Q: The target is a YwqK family antitoxin from Bacteroidota, with this sequence: MLKRMLYLSLMIVFTFNSLSAQKNEVEYKRLTEREKGIYYFNESLYSGSCFENYPNGQKGMEGAFKNGKRDGVWTWYYENGAKKRETVYCEGKIQGVSKIWYKNGNERFK

The starting design is a 70-residue minibinder: MLRLVTIDDDGDFDIDEIKADLESIKNKGYAYAYVKDEDGDYYLVKLKKDKDGDSIEIFVLKQVDEYEEQ

Backbone model:
Amino acid sequence: MLKRMLYLSLMIVFTFNSLSAQKNEVEYKRLTEREKGIYYFNESLYSGSCFENYPNGQKGMEGAFKNGKRDGVWTWYYENGAKKRETVYCEGKIQGVSKIWYKNGNERFK
Amino acid sequence: MLRLVTIDDDGDFDIDEIKADLESIKNKGYAYAYVKDEDGDYYLVKLKKDKDGDSIEIFVLKQVDEYEEQ
């Protein structure tokens, strides 16, 4: 009994340390949308930050989830690193004011 | 009649639809539109050019179940 309790305690501590060390960000493509607007990492509702990069390595998007739903400020970027879009989510729904920017000023597309 | 502006997973708007709404913004200072987000939710929004003209502000007026074509 004592050995199992110590083992379980060590497993819990190790698991927490591993999760803490690895759970800063998760790439968006590793999340699964099982229901409309509800995202999982592996078998659990995801809470944490996420990102996606362009093939050239530049950040293309970053945001967060809370209990599987988009939450907080979500930011998209152009390939040159300039902001493209900023949207605020609350419980998976767009809230308040969002902004979109033109690439390199007003007229780069077209 | 209000246009639908689609937002894809890369965060891109349909530039041609935004341009048409921007002509209305040029005349009135704002435009209304429907937006479909990345999760398939629809919103009625008000679009405004910001003071410096380098971004578009999007104000959510309400969420709708789906947009109504007129």

How does it sit?

A: Its fourth strand pairs with a target strand, Ile56 and Ile58 forming backbone hydrogen bonds with target Ile100 and Ser98. Binder Tyr43 and Val60 rest against target Ile94, while acidic binder residues reach target Lys36, Arg70, Lys84, Arg85 and Lys93. All structures and outcomes here are computed, not measured. Each design is compared with the reference, the best so far, and swaps always refer to the binder.

Q: What do p.Tyr43Glu, p.Ser55Trp and p.Phe59Tyr do in the strands?

A: Predicted affinity decreases sharply, and no reliable pose emerges. Tyr43 had covered target Ile94 and hydrogen-bonded to its backbone, while Ser55 and Phe59 lay against target Trp101 and Val97. Burying a charge or crowding the strand could be responsible.

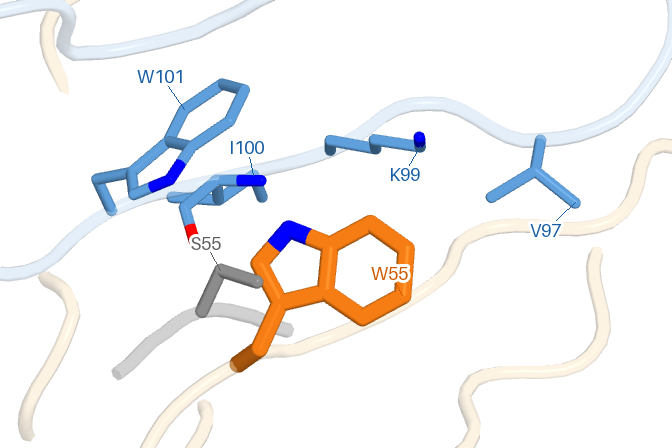
Binder p.Ser55Trp near target Lys99 and Trp101, with the old side chain gray, the new one orange and target residues blue. Throughout, dashed lines are the polar contacts of just the one model drawn; the discussion ignores those that don't recur across predictions.

Q: And p.Asp9Ser and p.Asp12Glu in a loop, with p.Gly40Asn in the third strand?

A: Predicted affinity is essentially unchanged, so the starting design stays. Ser9 loses a backbone hydrogen bond to target Trp76, but Glu12 preserves the salt bridge to target Lys84, and Asn40 the backbone bond to target Lys36.

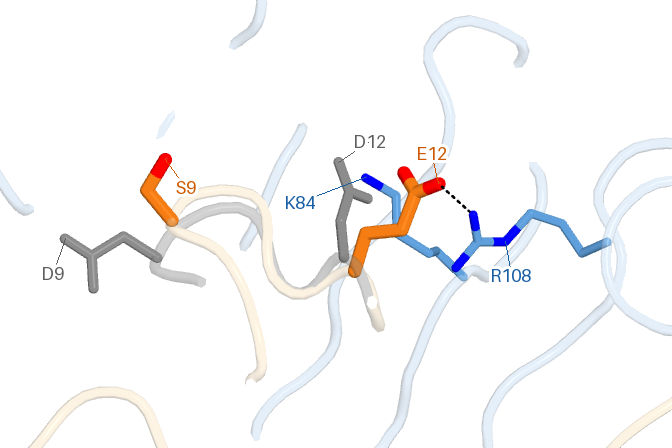
Binder p.Asp12Glu and p.Asp9Ser with target Lys84 and Arg108.

Q: What about p.Asp9Met, p.Tyr43Trp and p.Ile58Lys?

A: There is a large decrease in predicted affinity, with no trustworthy placement. Tryptophan cannot reproduce the hydrogen-bonding geometry of Tyr43, and lysine puts a charge where Ile58 nestled against target Ser98. Neither can be singled out.

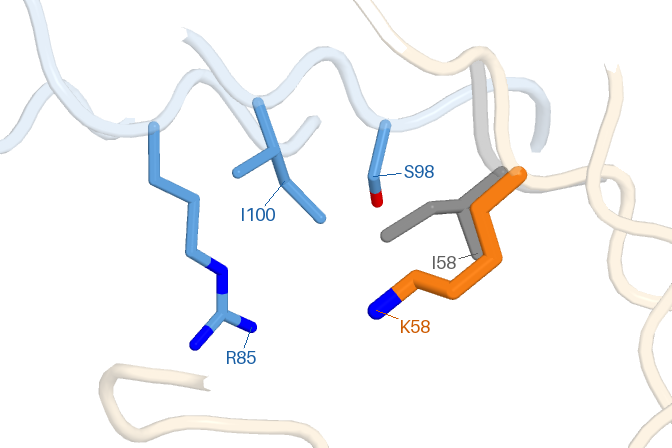
Binder p.Ile58Lys with target Arg85, Ser98 and Ile100.

Q: How do p.Asp37Ser, p.Gly53Ala and p.Ile56Arg fare?

A: Predicted affinity decreases steeply, and the pose is uncertain. Asp37 had leaned on target Ile94, and Gly53 only grazed target Tyr102. Ile56 sat against target Ile100 and Tyr102, a hydrophobic patch that probably suits arginine poorly.

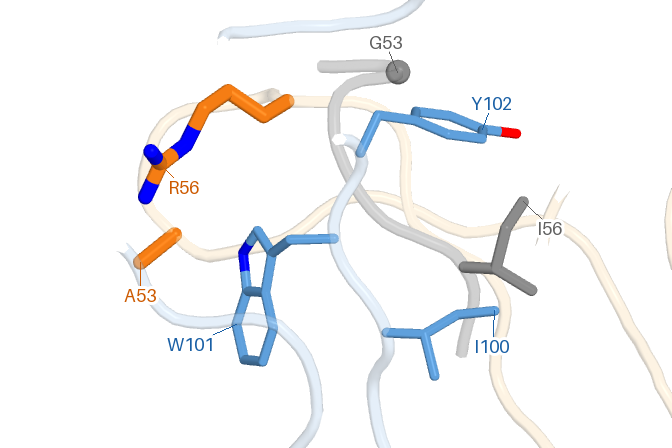
Binder p.Ile56Arg and p.Gly53Ala, laid onto the earlier pose, with target Ile100, Trp101 and Tyr102.

Q: What follows from p.Glu38Asp, in a loop, with p.Tyr43Gln?

A: Predicted affinity decreases greatly, without a dependable pose. Glu38 had touched target Trp76, salt-bridged Arg85 and hydrogen-bonded to Tyr89. Aspartate may be too short for that, and Gln43 has no ring to cover target Ile94.

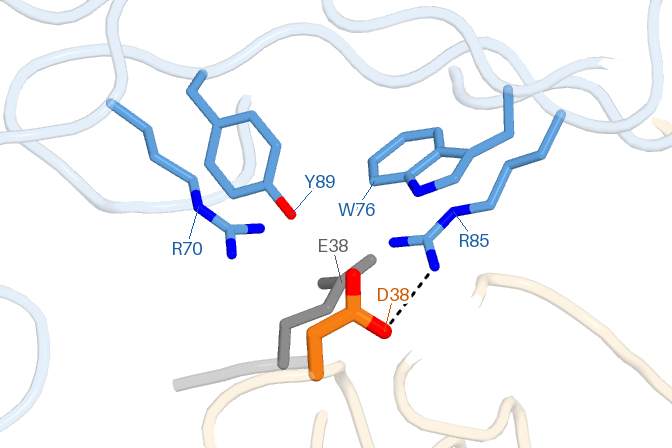
Binder p.Glu38Asp among target Arg70, Trp76, Arg85 and Tyr89.

Q: And the strand swaps p.Tyr43Asn, p.Ile56Thr and p.Val60Ala?

A: The decrease in predicted affinity is large, and the binder finds no convincing position. Each swap shrinks a side chain that lay against target Ile94 or Ile100, plausibly leaving too little nonpolar surface. The starting design remains the reference.

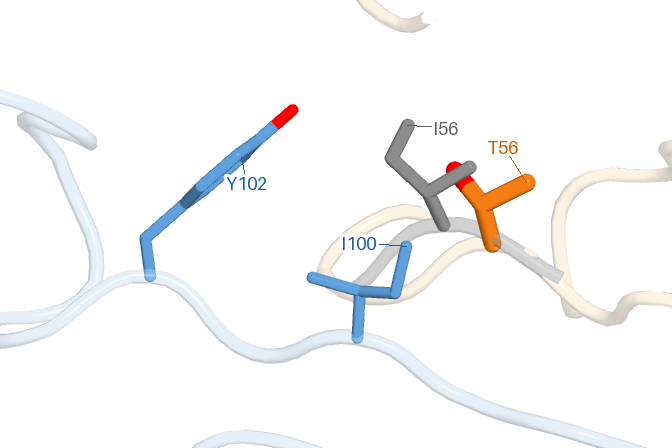
Binder p.Ile56Thr beside target Ile100 and Tyr102.

Q: What about p.Ile15Glu in the helix and p.Asp41Asn in the third strand?

A: Predicted affinity increases, making this the reference. Position 15, previously without a lasting contact, forms a salt bridge with target Arg108. Asn41 trades salt bridges with target Lys36 and Lys93 for a hydrogen bond to the backbone of target Gly92. Either change could supply the gain.

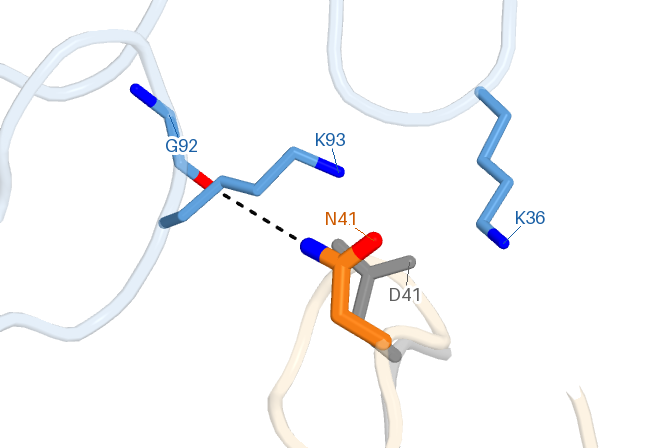
Binder p.Asp41Asn with target Lys36, Gly92 and Lys93.

Q: How about p.Lys48Val, p.Asp54Lys and p.Glu57Ser?

A: Predicted affinity increases, and these swaps are carried forward too. Loop residue 54 goes from brushing target Tyr102 to a backbone hydrogen bond with it, perhaps extending the strand pairing. Ser57 makes less contact than Glu57 did with target Val97 and Lys99, and Val48 stays off the interface. Elsewhere, binder Asp12 gains a salt bridge to target Lys110.

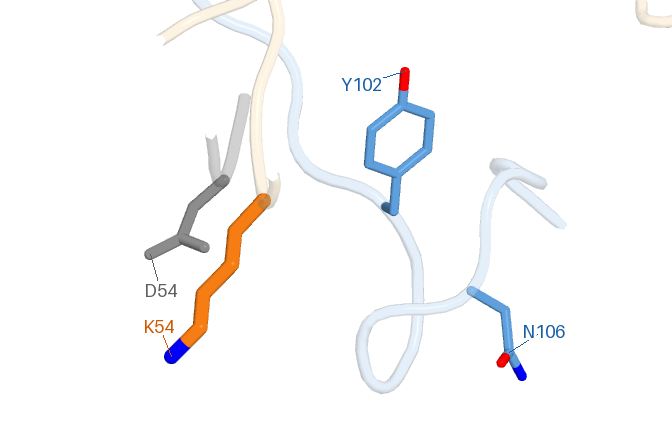
Binder p.Asp54Lys near target Tyr102 and Asn106.

Q: What do p.Asp9Ser, p.Asn27Lys and p.Phe59Glu do?

A: They decrease predicted affinity. Glu59 still touches target Val97, but a carboxylate is probably a poorer partner for valine than an aromatic ring. Positions 9 and 27 contribute little contact, and binder Asp12 loses target Lys110.

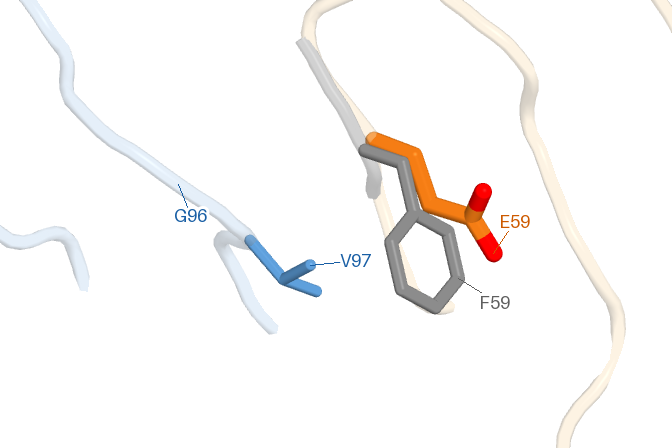
Binder p.Phe59Glu beside target Gly96 and Val97.

Q: And p.Asp16Glu with p.Glu17Pro, both in the helix?

A: Predicted affinity decreases. Neither position holds the target before or after, so direct contacts do not explain it. Proline may disturb the helix, and the nearby loop loses its bonds to target Arg85 and Lys110.

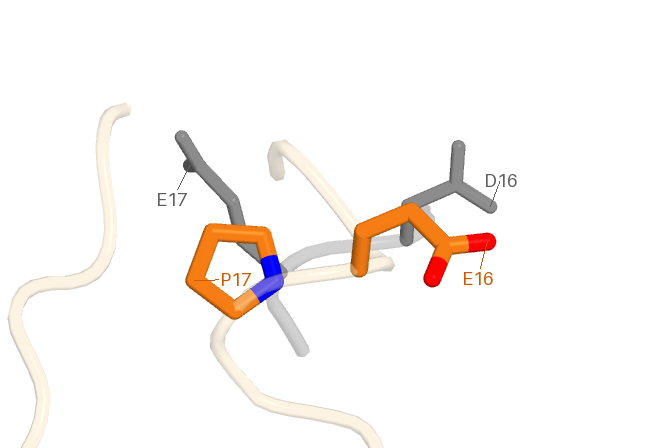
Binder p.Asp16Glu and p.Glu17Pro, with no target residue close enough to draw.

Q: What happens with p.Leu4Asn, p.Asp12Asn and p.Lys54Asp?

A: A large decrease in predicted affinity follows. Asn12 replaces salt bridges to target Lys84 and Lys110 with a hydrogen bond to Lys84, a likely cost. Asp54 retains the backbone bond to target Tyr102. Position 4 is off the interface, though a polar residue there might unsettle the binder's fold.

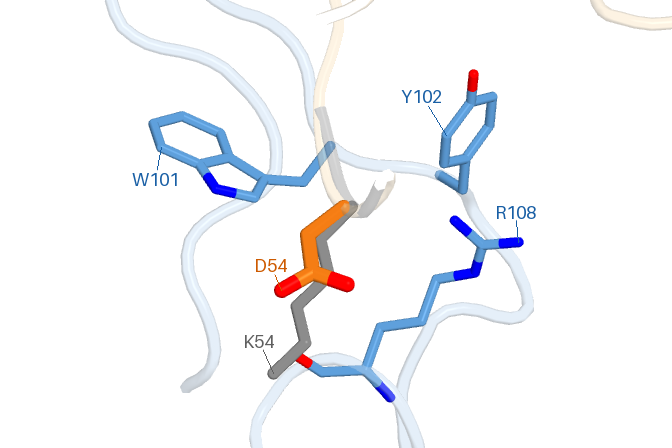
Binder p.Lys54Asp with target Trp101, Tyr102 and Arg108.

Q: And p.Asp37Ser with p.Asp39Thr?

A: Predicted affinity decreases. Position 37 makes only light contact either way. Loop residue Asp39, despite sitting near target Glu33, had salt-bridged target Arg70 and hydrogen-bonded to Tyr39. Threonine loses those bonds. Its new bond to the target Gly92 backbone, and binder Glu38 taking over Arg70, apparently do not compensate.

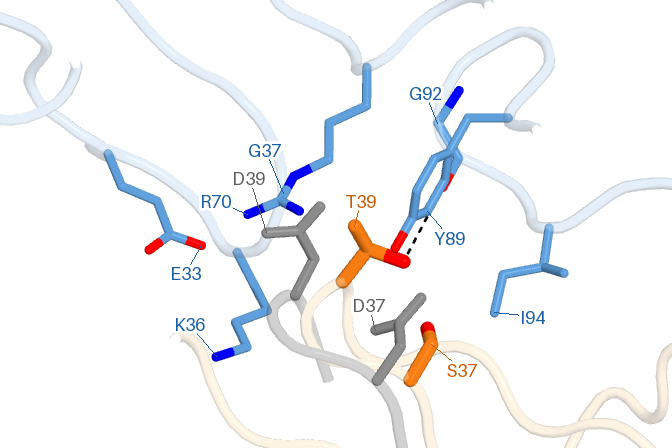
Binder p.Asp39Thr and p.Asp37Ser among target Glu33, Arg70, Gly92 and Ile94.

Q: What about p.Asp12Asn with p.Asn41Asp?

A: Here predicted affinity decreases. Asn12 again offers target Lys84 a hydrogen bond in place of a salt bridge. Asp41 regains target Lys36 but gives up Gly92. The two effects cannot be separated.

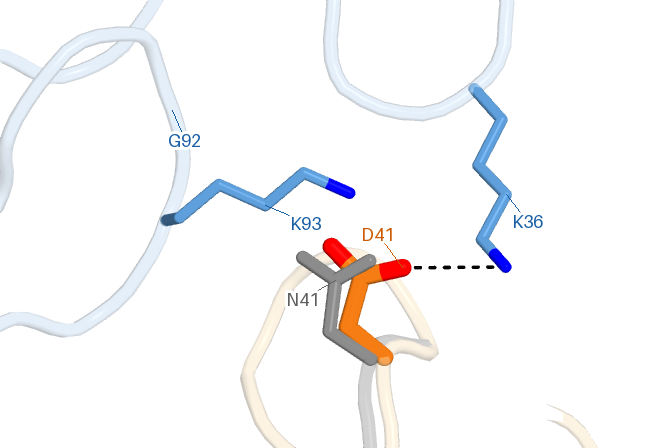
Binder p.Asn41Asp with target Lys36, Gly92 and Lys93.

Q: How do p.Asp10Lys in the loop and p.Ser24Val and p.Asn27Lys in the helix fare?

A: Predicted affinity increases, and this becomes the reference. Asp10 had sat near the like charge of target Glu52, whereas Lys10 just skims target Trp76 and Lys84. Relieving repulsion may help, although that close approach also vanished in the p.Asp12Glu design without a gain. The helix swaps make no lasting contact, and binder Asp12 loses target Lys110, so the explanation is incomplete.

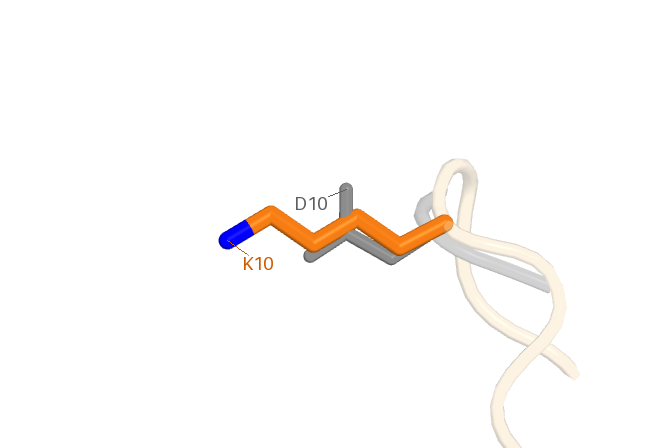
Binder p.Asp10Lys, with no target residue close enough to draw.

Q: And p.Lys10Asp, p.Lys54Asp and p.Ser57Glu?

A: Predicted affinity decreases sharply. Asp10 is back near target Glu52, though it gains a backbone bond to Lys84. Asp54 keeps its bond to target Tyr102, and Glu57 meets target Lys99. Added contacts thus accompany a loss, possibly because of the extra negative charge.

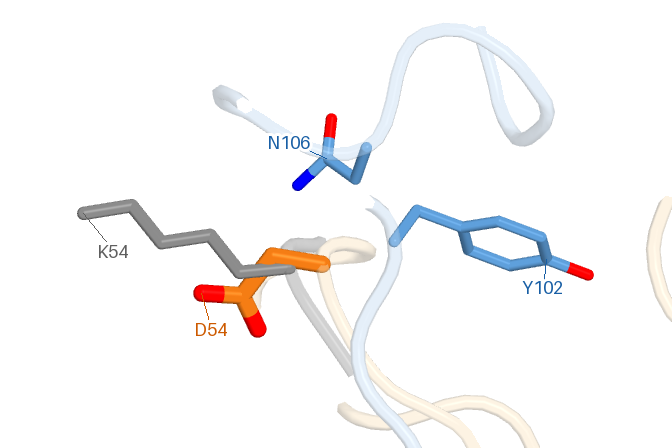
Binder p.Lys54Asp near target Tyr102 and Asn106.

Q: What comes of p.Ile7Asn, p.Lys10Glu and p.Phe59Ile?

A: Predicted affinity decreases greatly. Asn7, in the first strand, no longer rests against target Arg85, Glu10 has no persistent contact, and Ile59 only grazes target Val97. Binder Asp12 also loses its Lys84 salt bridge and Ile56 its side-chain contact with target Ile100, suggesting a wider loosening.

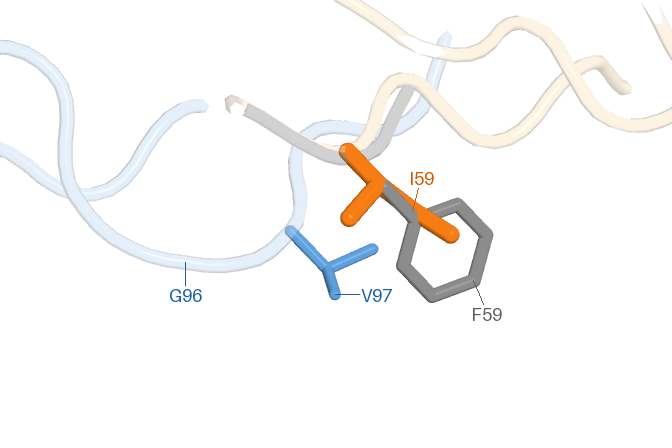
Binder p.Phe59Ile beside target Gly96 and Val97.

Q: And the loop swaps p.Gly11Ala and p.Asp12Tyr?

A: They bring a large decrease in predicted affinity. Tyr12 cannot form the salt bridge to target Lys84, and alanine may restrict a turn that glycine allowed. Binder Phe13 and Leu22 also lose contact with target Ile100 and Phe109, respectively.

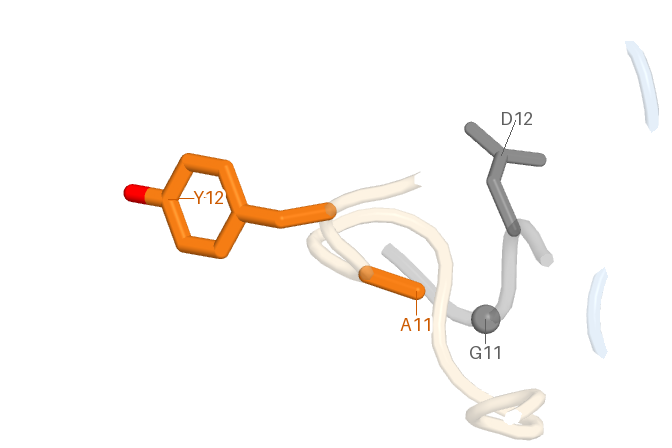
Binder p.Gly11Ala and p.Asp12Tyr, with the old binder laid onto the new pose and no target residue close enough to draw.

Q: What about p.Lys10Arg with p.Lys54Glu?

A: Predicted affinity decreases, although Arg10 gains a backbone bond to target Trp76 and Glu54 keeps the one to target Tyr102. The contacts do not account for this. Every design that replaces Lys54 with an acid loses ground, hinting at a charge effect, but each carries other swaps.

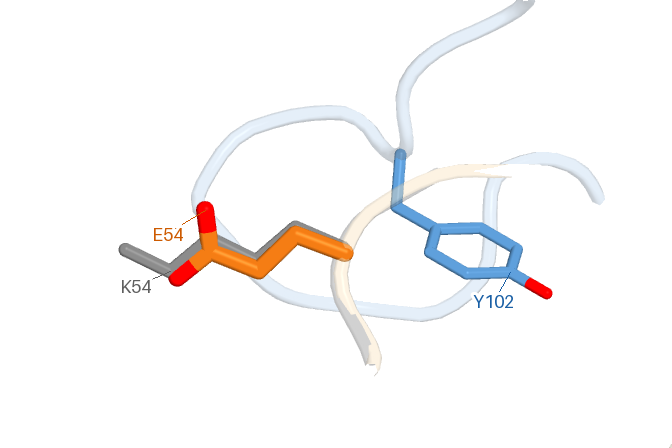
Binder p.Lys54Glu beside target Tyr102.

Q: Which design is best overall?

A: The one that introduced Lys10, Val24 and Lys27, on top of Glu15, Asn41, Val48, Lys54 and Ser57. Its predicted affinity is far above that of the start, and its interface is modelled with confidence. Its sequence is: MLRLVTIDDKGDFDEDEIKADLEVIKKKGYAYAYVKDEDGNYYLVKLVKDKDGKSISIFVLKQVDEYEEQ

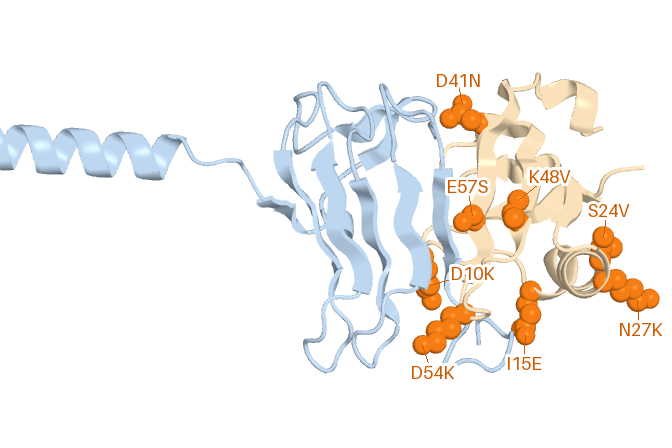
The whole final complex, with the target pale blue, the binder pale orange and side chains that differ from the start as orange spheres.

Q: What does this target want from a binder?

A: The predictions favor a strand paired along target Gly96 to Tyr102, with hydrophobic Ile56, Ile58, Phe59 and Val60, and Tyr43 covering target Ile94. Binder Ile7, Phe13 and Leu22 add packing against target Arg85, Ile100 and Phe109.

Around that core they favor well-placed acids: binder position 12 for target Lys84, Glu38 for Arg85 and Asp39 for Arg70. Neutral Asn41 reaches the target Gly92 backbone, and Glu15 ends up against target Lys110. Lysine appears preferable at binder positions 10 and 54.

They disfavor replacing Tyr43, putting charges at the strand's hydrophobic positions or shrinking them, neutralizing position 12 or 39, placing acids at 10 or 54, and putting proline in the helix. Because the swaps came in groups, each of these preferences is an inference.